# Side-chain substitutions in a minibinder against a CARD domain-containing protein

Target, from Plectus sambesii: MDEINKRTLQLSTEMLVNDLLLSEAGIYAEMEAIPKINELLNQVEQKEKNESRKAAVEYLLAELQQFSNAAYHIFMDAIEKTGQKDIADKIIKEIRPNAVHLVLQEKKAKSG

Starting binder, a 70-residue minibinder: SEEDRKRKEHIKQLKELYRKTKNPKQKKFLKDIIKALEKKDKSEAYVLIFRVGRAGYEDLHNEIIEIIFN

The two are predicted to dock like this:
Amino acid sequence: MDEINKRTLQLSTEMLVNDLLLSEAGIYAEMEAIPKINELLNQVEQKEKNESRKAAVEYLLAELQQFSNAAYHIFMDAIEKTGQKDIADKIIKEIRPNAVHLVLQEKKAKSG
Amino acid sequence: SEEDRKRKEHIKQLKELYRKTKNPKQKKFLKDIIKALEKKDKSEAYVLIFRVGRAGYEDLHNEIIEIIFN
Repeated sequence: MDEINKRTLQLSTEMLVNDLLLSEAGIYAEMEAIPKINELLNQVEQKEKNESRKAAVEYLLAELQQFSNAAYHIFMDAIEKTGQKDIADKIIKEIRPNAVHLVLQEKKAKSG
Repeated sequence: SEEDRKRKEHIKQLKELYRKTKNPKQKKFLKDIIKALEKKDKSEAYVLIFRVGRAGYEDLHNEIIEIIFN
């Protein structure tokens, strides 16, 4: 995925680790639409069961960055569709604008 | 205020981009973003900008970002 989407996930990690529900909200079924995601979702689900929801969220967010921009958008839609729109809204309205700012600052530093 | 000056300049640049844009769906996104900025509704504008990217209009998304965040 592009740098804006990667940075948005990175800045969102603390909130998502604290607040994002996985199996309890039914998010895995909504994320199955992501191409080639099944192996990752199986690993995330096992981490949730065997370790913790927080560990599973950390692992999911780290590995998801290797997927497409479409995967990012399906993930954001999955959060909203599983009754967690307040989390999605915070990412879109507050965190993503900050991620854009940082990415643009980094581009200026490399160009200038 | 300086913030109002920047907002008006961003609106001006987005209106110019609107005139150059041919795709009807892209023009609608630009129109709605311009309206949000005219209402001083930054949250609505950020949601609409995100939706441009979600629709797959990555070039348009990046052009809007360059206007509003630079």

The site is a largely helical surface of the target. It combines nonpolar residues (M76, I92, P97, V100, L104) with polar and charged ones (N69, H73, D77, E80, K93, R96), and the binder faces it with its third and fourth helices. All structures and outcomes here are computed, and none has been confirmed by experiment. Each step modifies the running best and is compared with it.

## Step 1: F to L at position 50

Replacing F with L at position 50 is predicted to diminish binding sharply. In the binder's third helix, F50 lies against target H73, M76, I92 and R96. The variant cannot be placed reliably on the target, so the cause is unclear, but keeping the side chain nonpolar is evidently not enough.

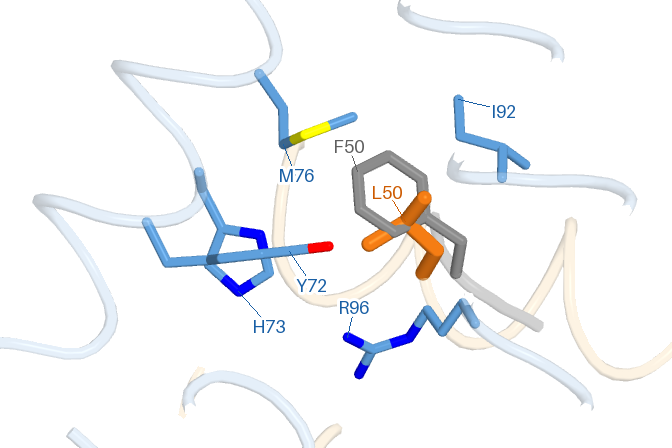
F to L at binder position 50 near target Y72, H73, M76, I92 and R96, with the old side chain gray, the new one orange and target residues blue. These views use one predicted model apiece and draw its polar contacts as dashes; a bond that most other predictions lack is treated as absent in the text.

## Step 2: I to W at position 65

With W in place of I at position 65, predicted binding is essentially unchanged. On the fourth helix, the larger ring keeps target V100 and trades L104 for P97, perhaps an even exchange. Binder E58 also loses its hydrogen bond to target N69 and approaches the like-charged target D2. The running best keeps I65.

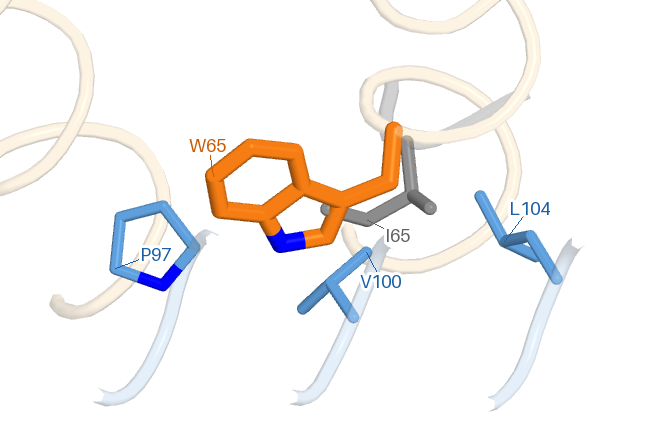
I to W at binder position 65, with target P97, V100 and L104.

## Step 3: S to L at position 43

The substitution of S to L at position 43 ranks far lower. The small, polar S43 of the third helix rests against target K93. Leucine may crowd that spot, although the variant's placement is too uncertain to show it.

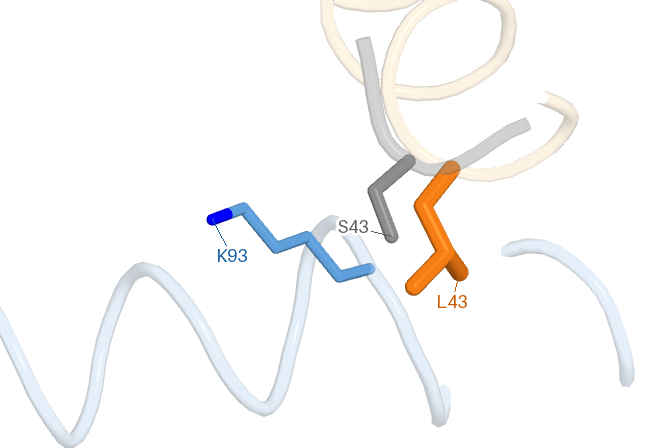
S to L at binder position 43, beside target K93.

## Step 4: I to L at position 65

Changing I to L at position 65 reduces predicted binding. Isoleucine touches target V100 and L104, while its isomer touches only V100. Tryptophan also gives up L104 but reaches P97, so coverage of this nonpolar patch may matter more than any one partner.

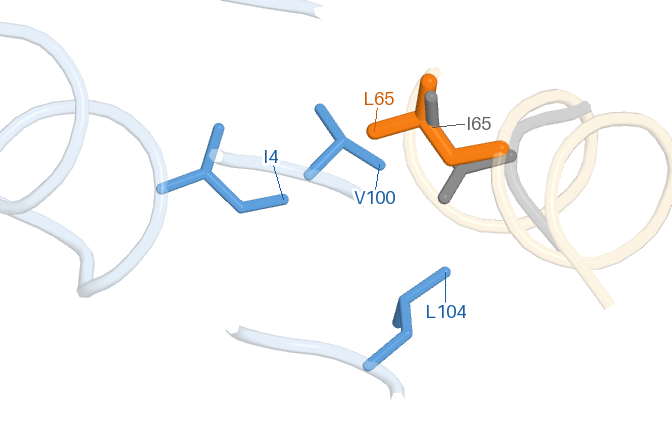
I to L at binder position 65, with target I4, V100 and L104.

## Step 5: R to N at position 54, E to F at 58, E to Y at 66

Together, R to N at position 54, E to F at 58 and E to Y at 66 rank much lower. The binder's R54 forms a salt bridge with target D77, its E58 hydrogen-bonds to target N69, and its E66 grazes target L104. No dependable arrangement emerges for the variant, and the loss cannot be assigned to one substitution.

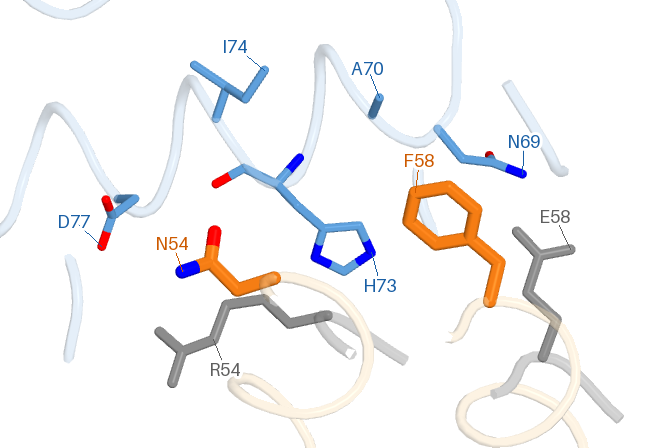
R to N at binder position 54 and E to F at 58, with target N69, A70, H73, I74 and D77.

## Step 6: N to Q at position 70

Going from N to Q at position 70 is predicted to boost binding. At the binder's C terminus, N70 hydrogen-bonds to target K108, whereas the longer glutamine only brushes it. These contacts do not explain the gain. Q70 enters the running best.

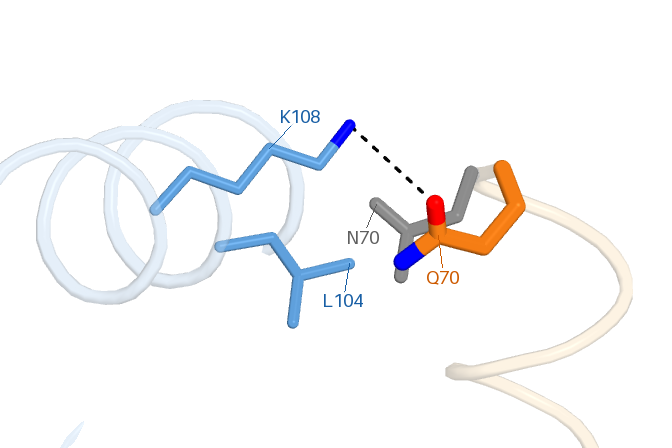
N to Q at binder position 70, with target L104 and K108.

## Step 7: F to M at position 69

Predicted binding falls steeply when F changes to M at position 69. Near the end of the fourth helix, binder F69 covers target P97, V100 and L104, and the methionine variant has no convincing bound structure. In this design, a flexible chain may anchor the helix less well than a rigid ring.

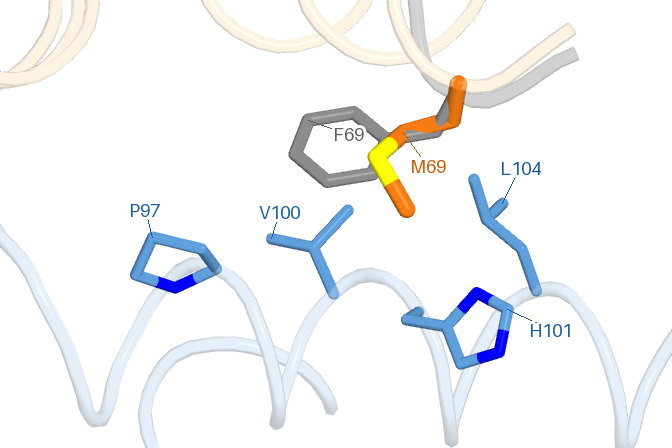
F to M at binder position 69, with target P97, V100, H101 and L104.

## Step 8: Y to H at position 46

The variant with Y changed to H at position 46 ranks far lower. Both rings sit against target P97 from the third helix, so the contacts alone do not account for the drop. Proline stacks well on aromatic faces, and the smaller, more polar histidine may be a poorer partner.

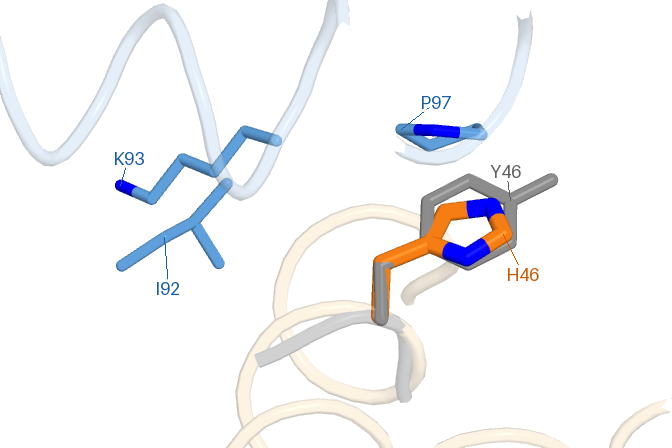
Y to H at binder position 46, with target I92, K93 and P97.

## Step 9: R to L at position 54

Substituting R to L at position 54 is predicted to diminish binding. Leucine touches target H73 and D77 but cannot keep the salt bridge to D77, a likely cost. Neighboring contacts shift too: binder R51 pairs with target E80, while binder G53 loses its backbone hydrogen bond to target H73.

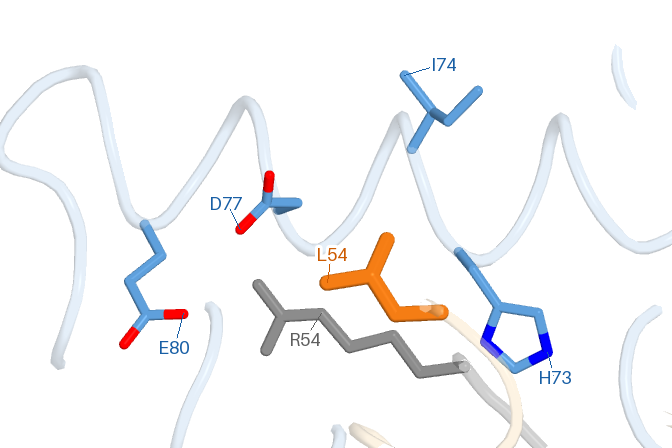
R to L at binder position 54, with target H73, I74, D77 and E80.

## Step 10: F to K at position 69

Exchanging F for K at position 69 greatly reduces predicted binding. The variant's position on the target is uncertain, but a charged amine is plausibly a poor match for the nonpolar target P97, V100 and L104.

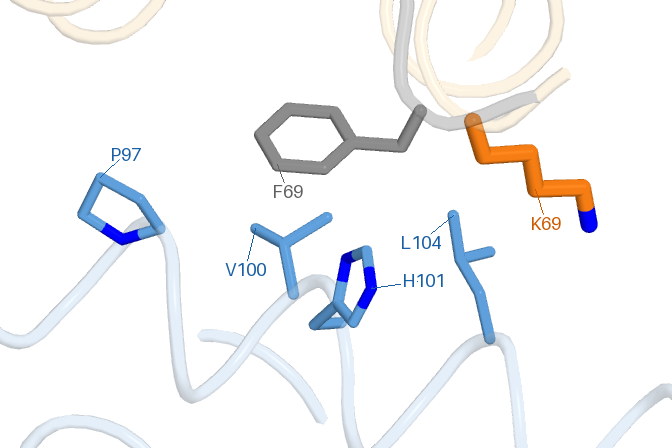
F to K at binder position 69, laid onto the earlier design's pose, with target P97, V100, H101 and L104.

## Step 11: F to Q at position 50

The change of F to Q at position 50 ranks lower. Glutamine stays against target I92 and R96 and hydrogen-bonds to the latter, but lets go of Y72, H73 and M76. Binder I65 also parts from target L104. The new hydrogen bond apparently does not offset these changes.

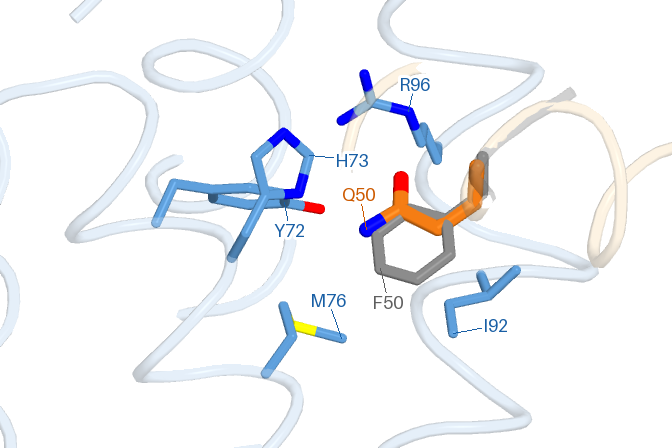
F to Q at binder position 50, with target Y72, H73, M76, I92 and R96.

## Step 12: F to S at position 69

With F replaced by S at position 69, predicted binding is much reduced. No reliable complex is modelled, and serine is probably too small and polar to cover target P97, V100 and L104.

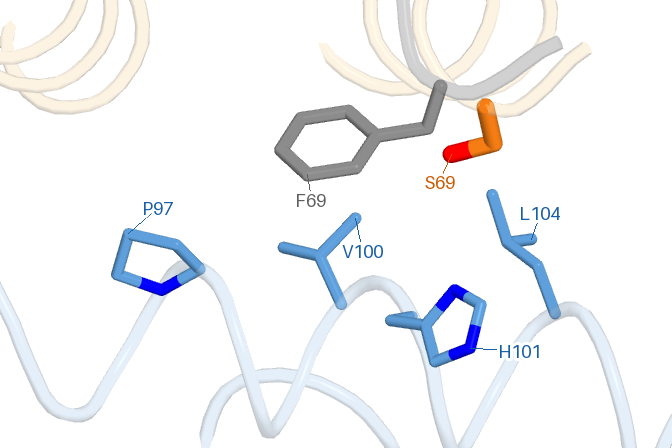
F to S at binder position 69, with target P97, V100, H101 and L104.

## Step 13: Y to D at position 46

Changing Y to D at position 46 is predicted to diminish binding severely. The ring against target P97 gives way to a short, charged group, and the binder's placement becomes uncertain. As with histidine, the result suggests a need for a broad aromatic face.

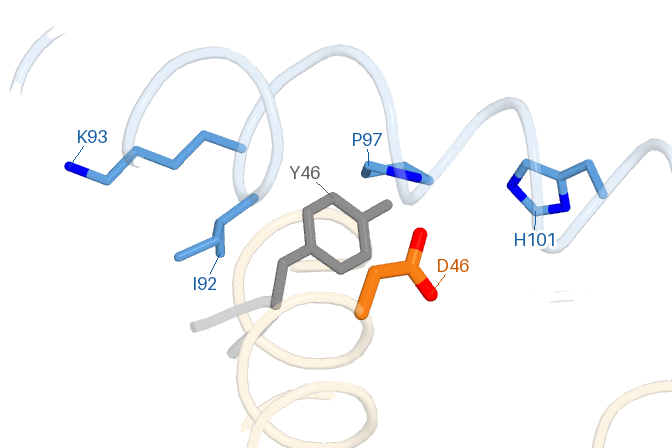
Y to D at binder position 46, with target I92, K93, P97 and H101.

## Step 14: F to D at position 50

Predicted binding is improved by F to D at position 50. Aspartate keeps only the packing against target I92 and lies near the like-charged target E80, so its own contacts do not explain the gain. Its neighbors may: binder R51 forms a salt bridge with target E80, binder R54 reaches target M76, and binder Y46 meets target K93. Further off, binder E58 and I65 lose target N69 and L104, respectively. D50 is carried forward.

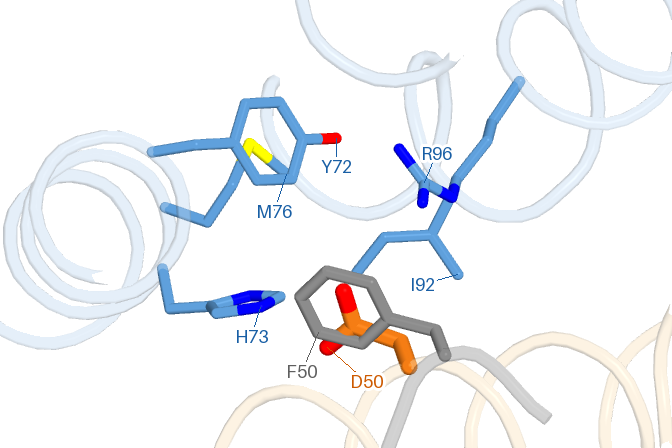
F to D at binder position 50, with target Y72, H73, M76, I92 and R96.

## Step 15: E to N at position 58, F to M at 69, Q to N at 70

The combination of E to N at position 58, F to M at 69 and Q to N at 70 ranks far lower. Beforehand, binder E58 hydrogen-bonds to target H73, binder F69 rests on target P97 and V100, and binder Q70 skims target L104 and K108. The variant finds no well-defined fit. M69 is a suspect, given step 7, but is not isolated here.

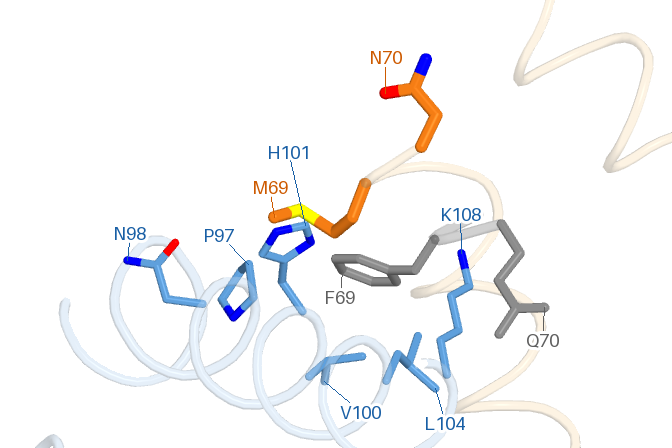
F to M at binder position 69 and Q to N at 70, with target P97, N98, V100, H101, L104 and K108.

## Step 16: Q to M at position 70

Replacing Q with M at position 70 reduces predicted binding. Methionine keeps a faint contact with target L104 and loses the one with K108. A polar amide may suit this exposed chain end better, though such light contacts are thin evidence.

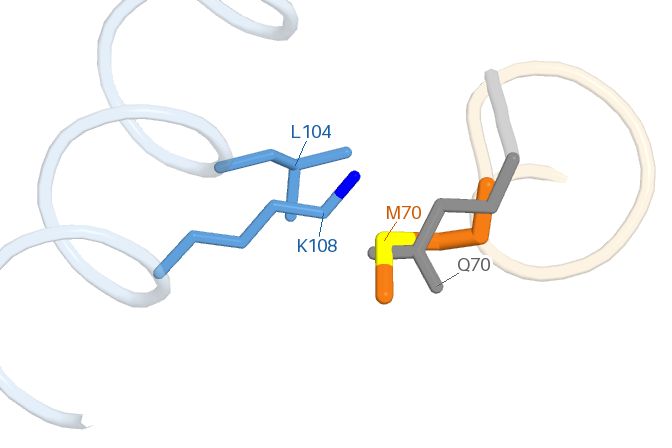
Q to M at binder position 70, with target L104 and K108.

## Step 17: V to I at position 47, E to N at 58, H to G at 61

Made together, V to I at position 47, E to N at 58 and H to G at 61 are predicted to boost binding greatly. Binder I47 keeps valine's partners, target I92 and K93, while binder G61 gives up histidine's marginal contact with target R96.

At binder position 58, an acid close to target D2 becomes a neutral amide that hydrogen-bonds to target D2, N5 and H73 and packs against target N69. Binder N62 also bonds to target D2. Trading repulsion for hydrogen bonds is a plausible explanation, but no substitution can be credited alone. All three join the running best.

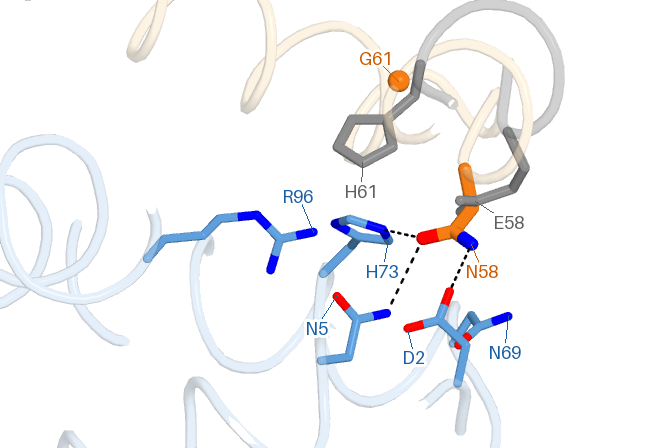
E to N at binder position 58 and H to G at 61, with target D2, N5, N69, H73 and R96.

## Step 18: Q to N at position 70

Returning from Q to N at position 70 leaves predicted binding about the same. Glutamine now has no lasting target contact, and asparagine restores the hydrogen bond to target K108. That bond seems to be worth little, perhaps because water competes for it. Q70 stays.

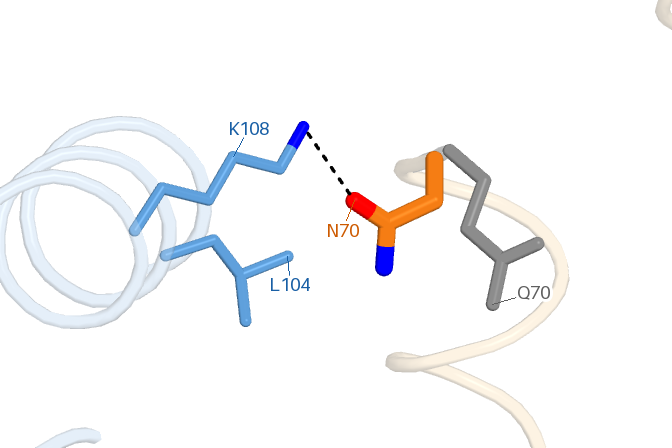
Q to N at binder position 70, with target L104 and K108.

## Step 19: F to M at position 69

On this running best, F to M at position 69 ranks higher. Methionine keeps target P97 and V100 and drops H101. Elsewhere, binder N62 gains a hydrogen bond to target R96 and binder E66 meets target I4, although binder D59 nears the like-charged target D2. The contrast with step 7 suggests that, in the remodelled interface, a flexible side chain lets the fourth helix settle differently. M69 is kept.

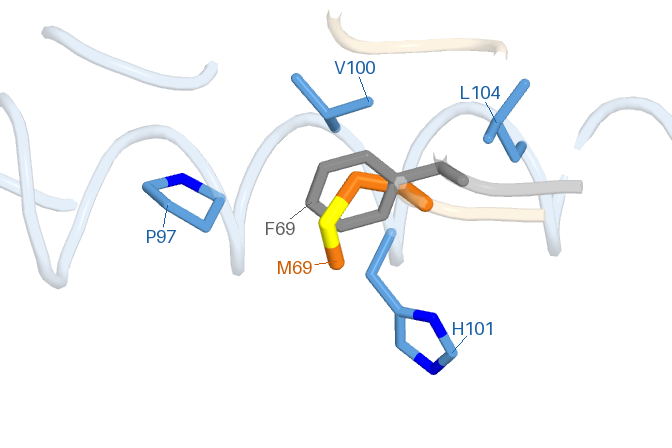
F to M at binder position 69, with target P97, V100, H101 and L104.

## The final design

The best design overall ranks far higher than the start, and its interface is predicted with confidence. It carries I47, D50, N58, G61, M69 and Q70.

Final binder: SEEDRKRKEHIKQLKELYRKTKNPKQKKFLKDIIKALEKKDKSEAYILIDRVGRAGYNDLGNEIIEIIMQ

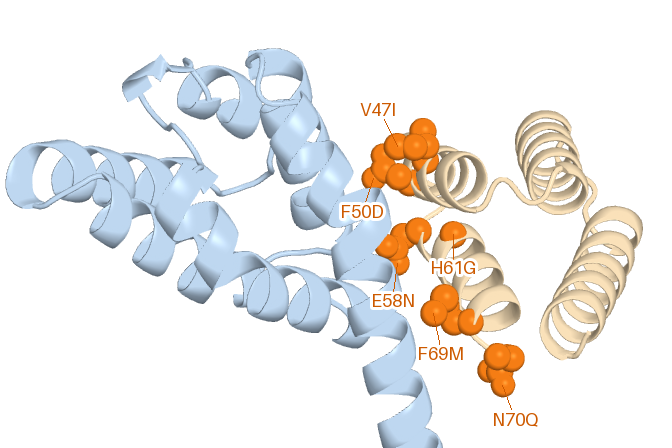
The final complex, with the target pale blue, the binder pale orange and side chains that differ from the start as orange spheres.

## What this target wants from a binder

On the binder's third helix, the predictions favor a small S43 beside target K93, an aromatic Y46 against target P97, and a branched nonpolar residue at 47 against target I92. Binder R51 and R54 supply positive charge for target E80 and D77. At binder position 50, aspartate ranks above phenylalanine, possibly through its effect on its neighbors.

On the fourth helix, they favor the neutral amides N58 and N62 facing target D2, with N58 supported only in combination with I47 and G61. Binder positions 65 and 69 call for nonpolar cover of target P97 and V100: I or W at 65, and F or M at 69, with M favored only in the remodelled interface. Either amide serves at position 70 once that remodelling is in place.

The predictions disfavor leucine at binder positions 43, 50, 54 and 65, histidine or aspartate at 46, glutamine at 50, lysine or serine at 69, and methionine at 70.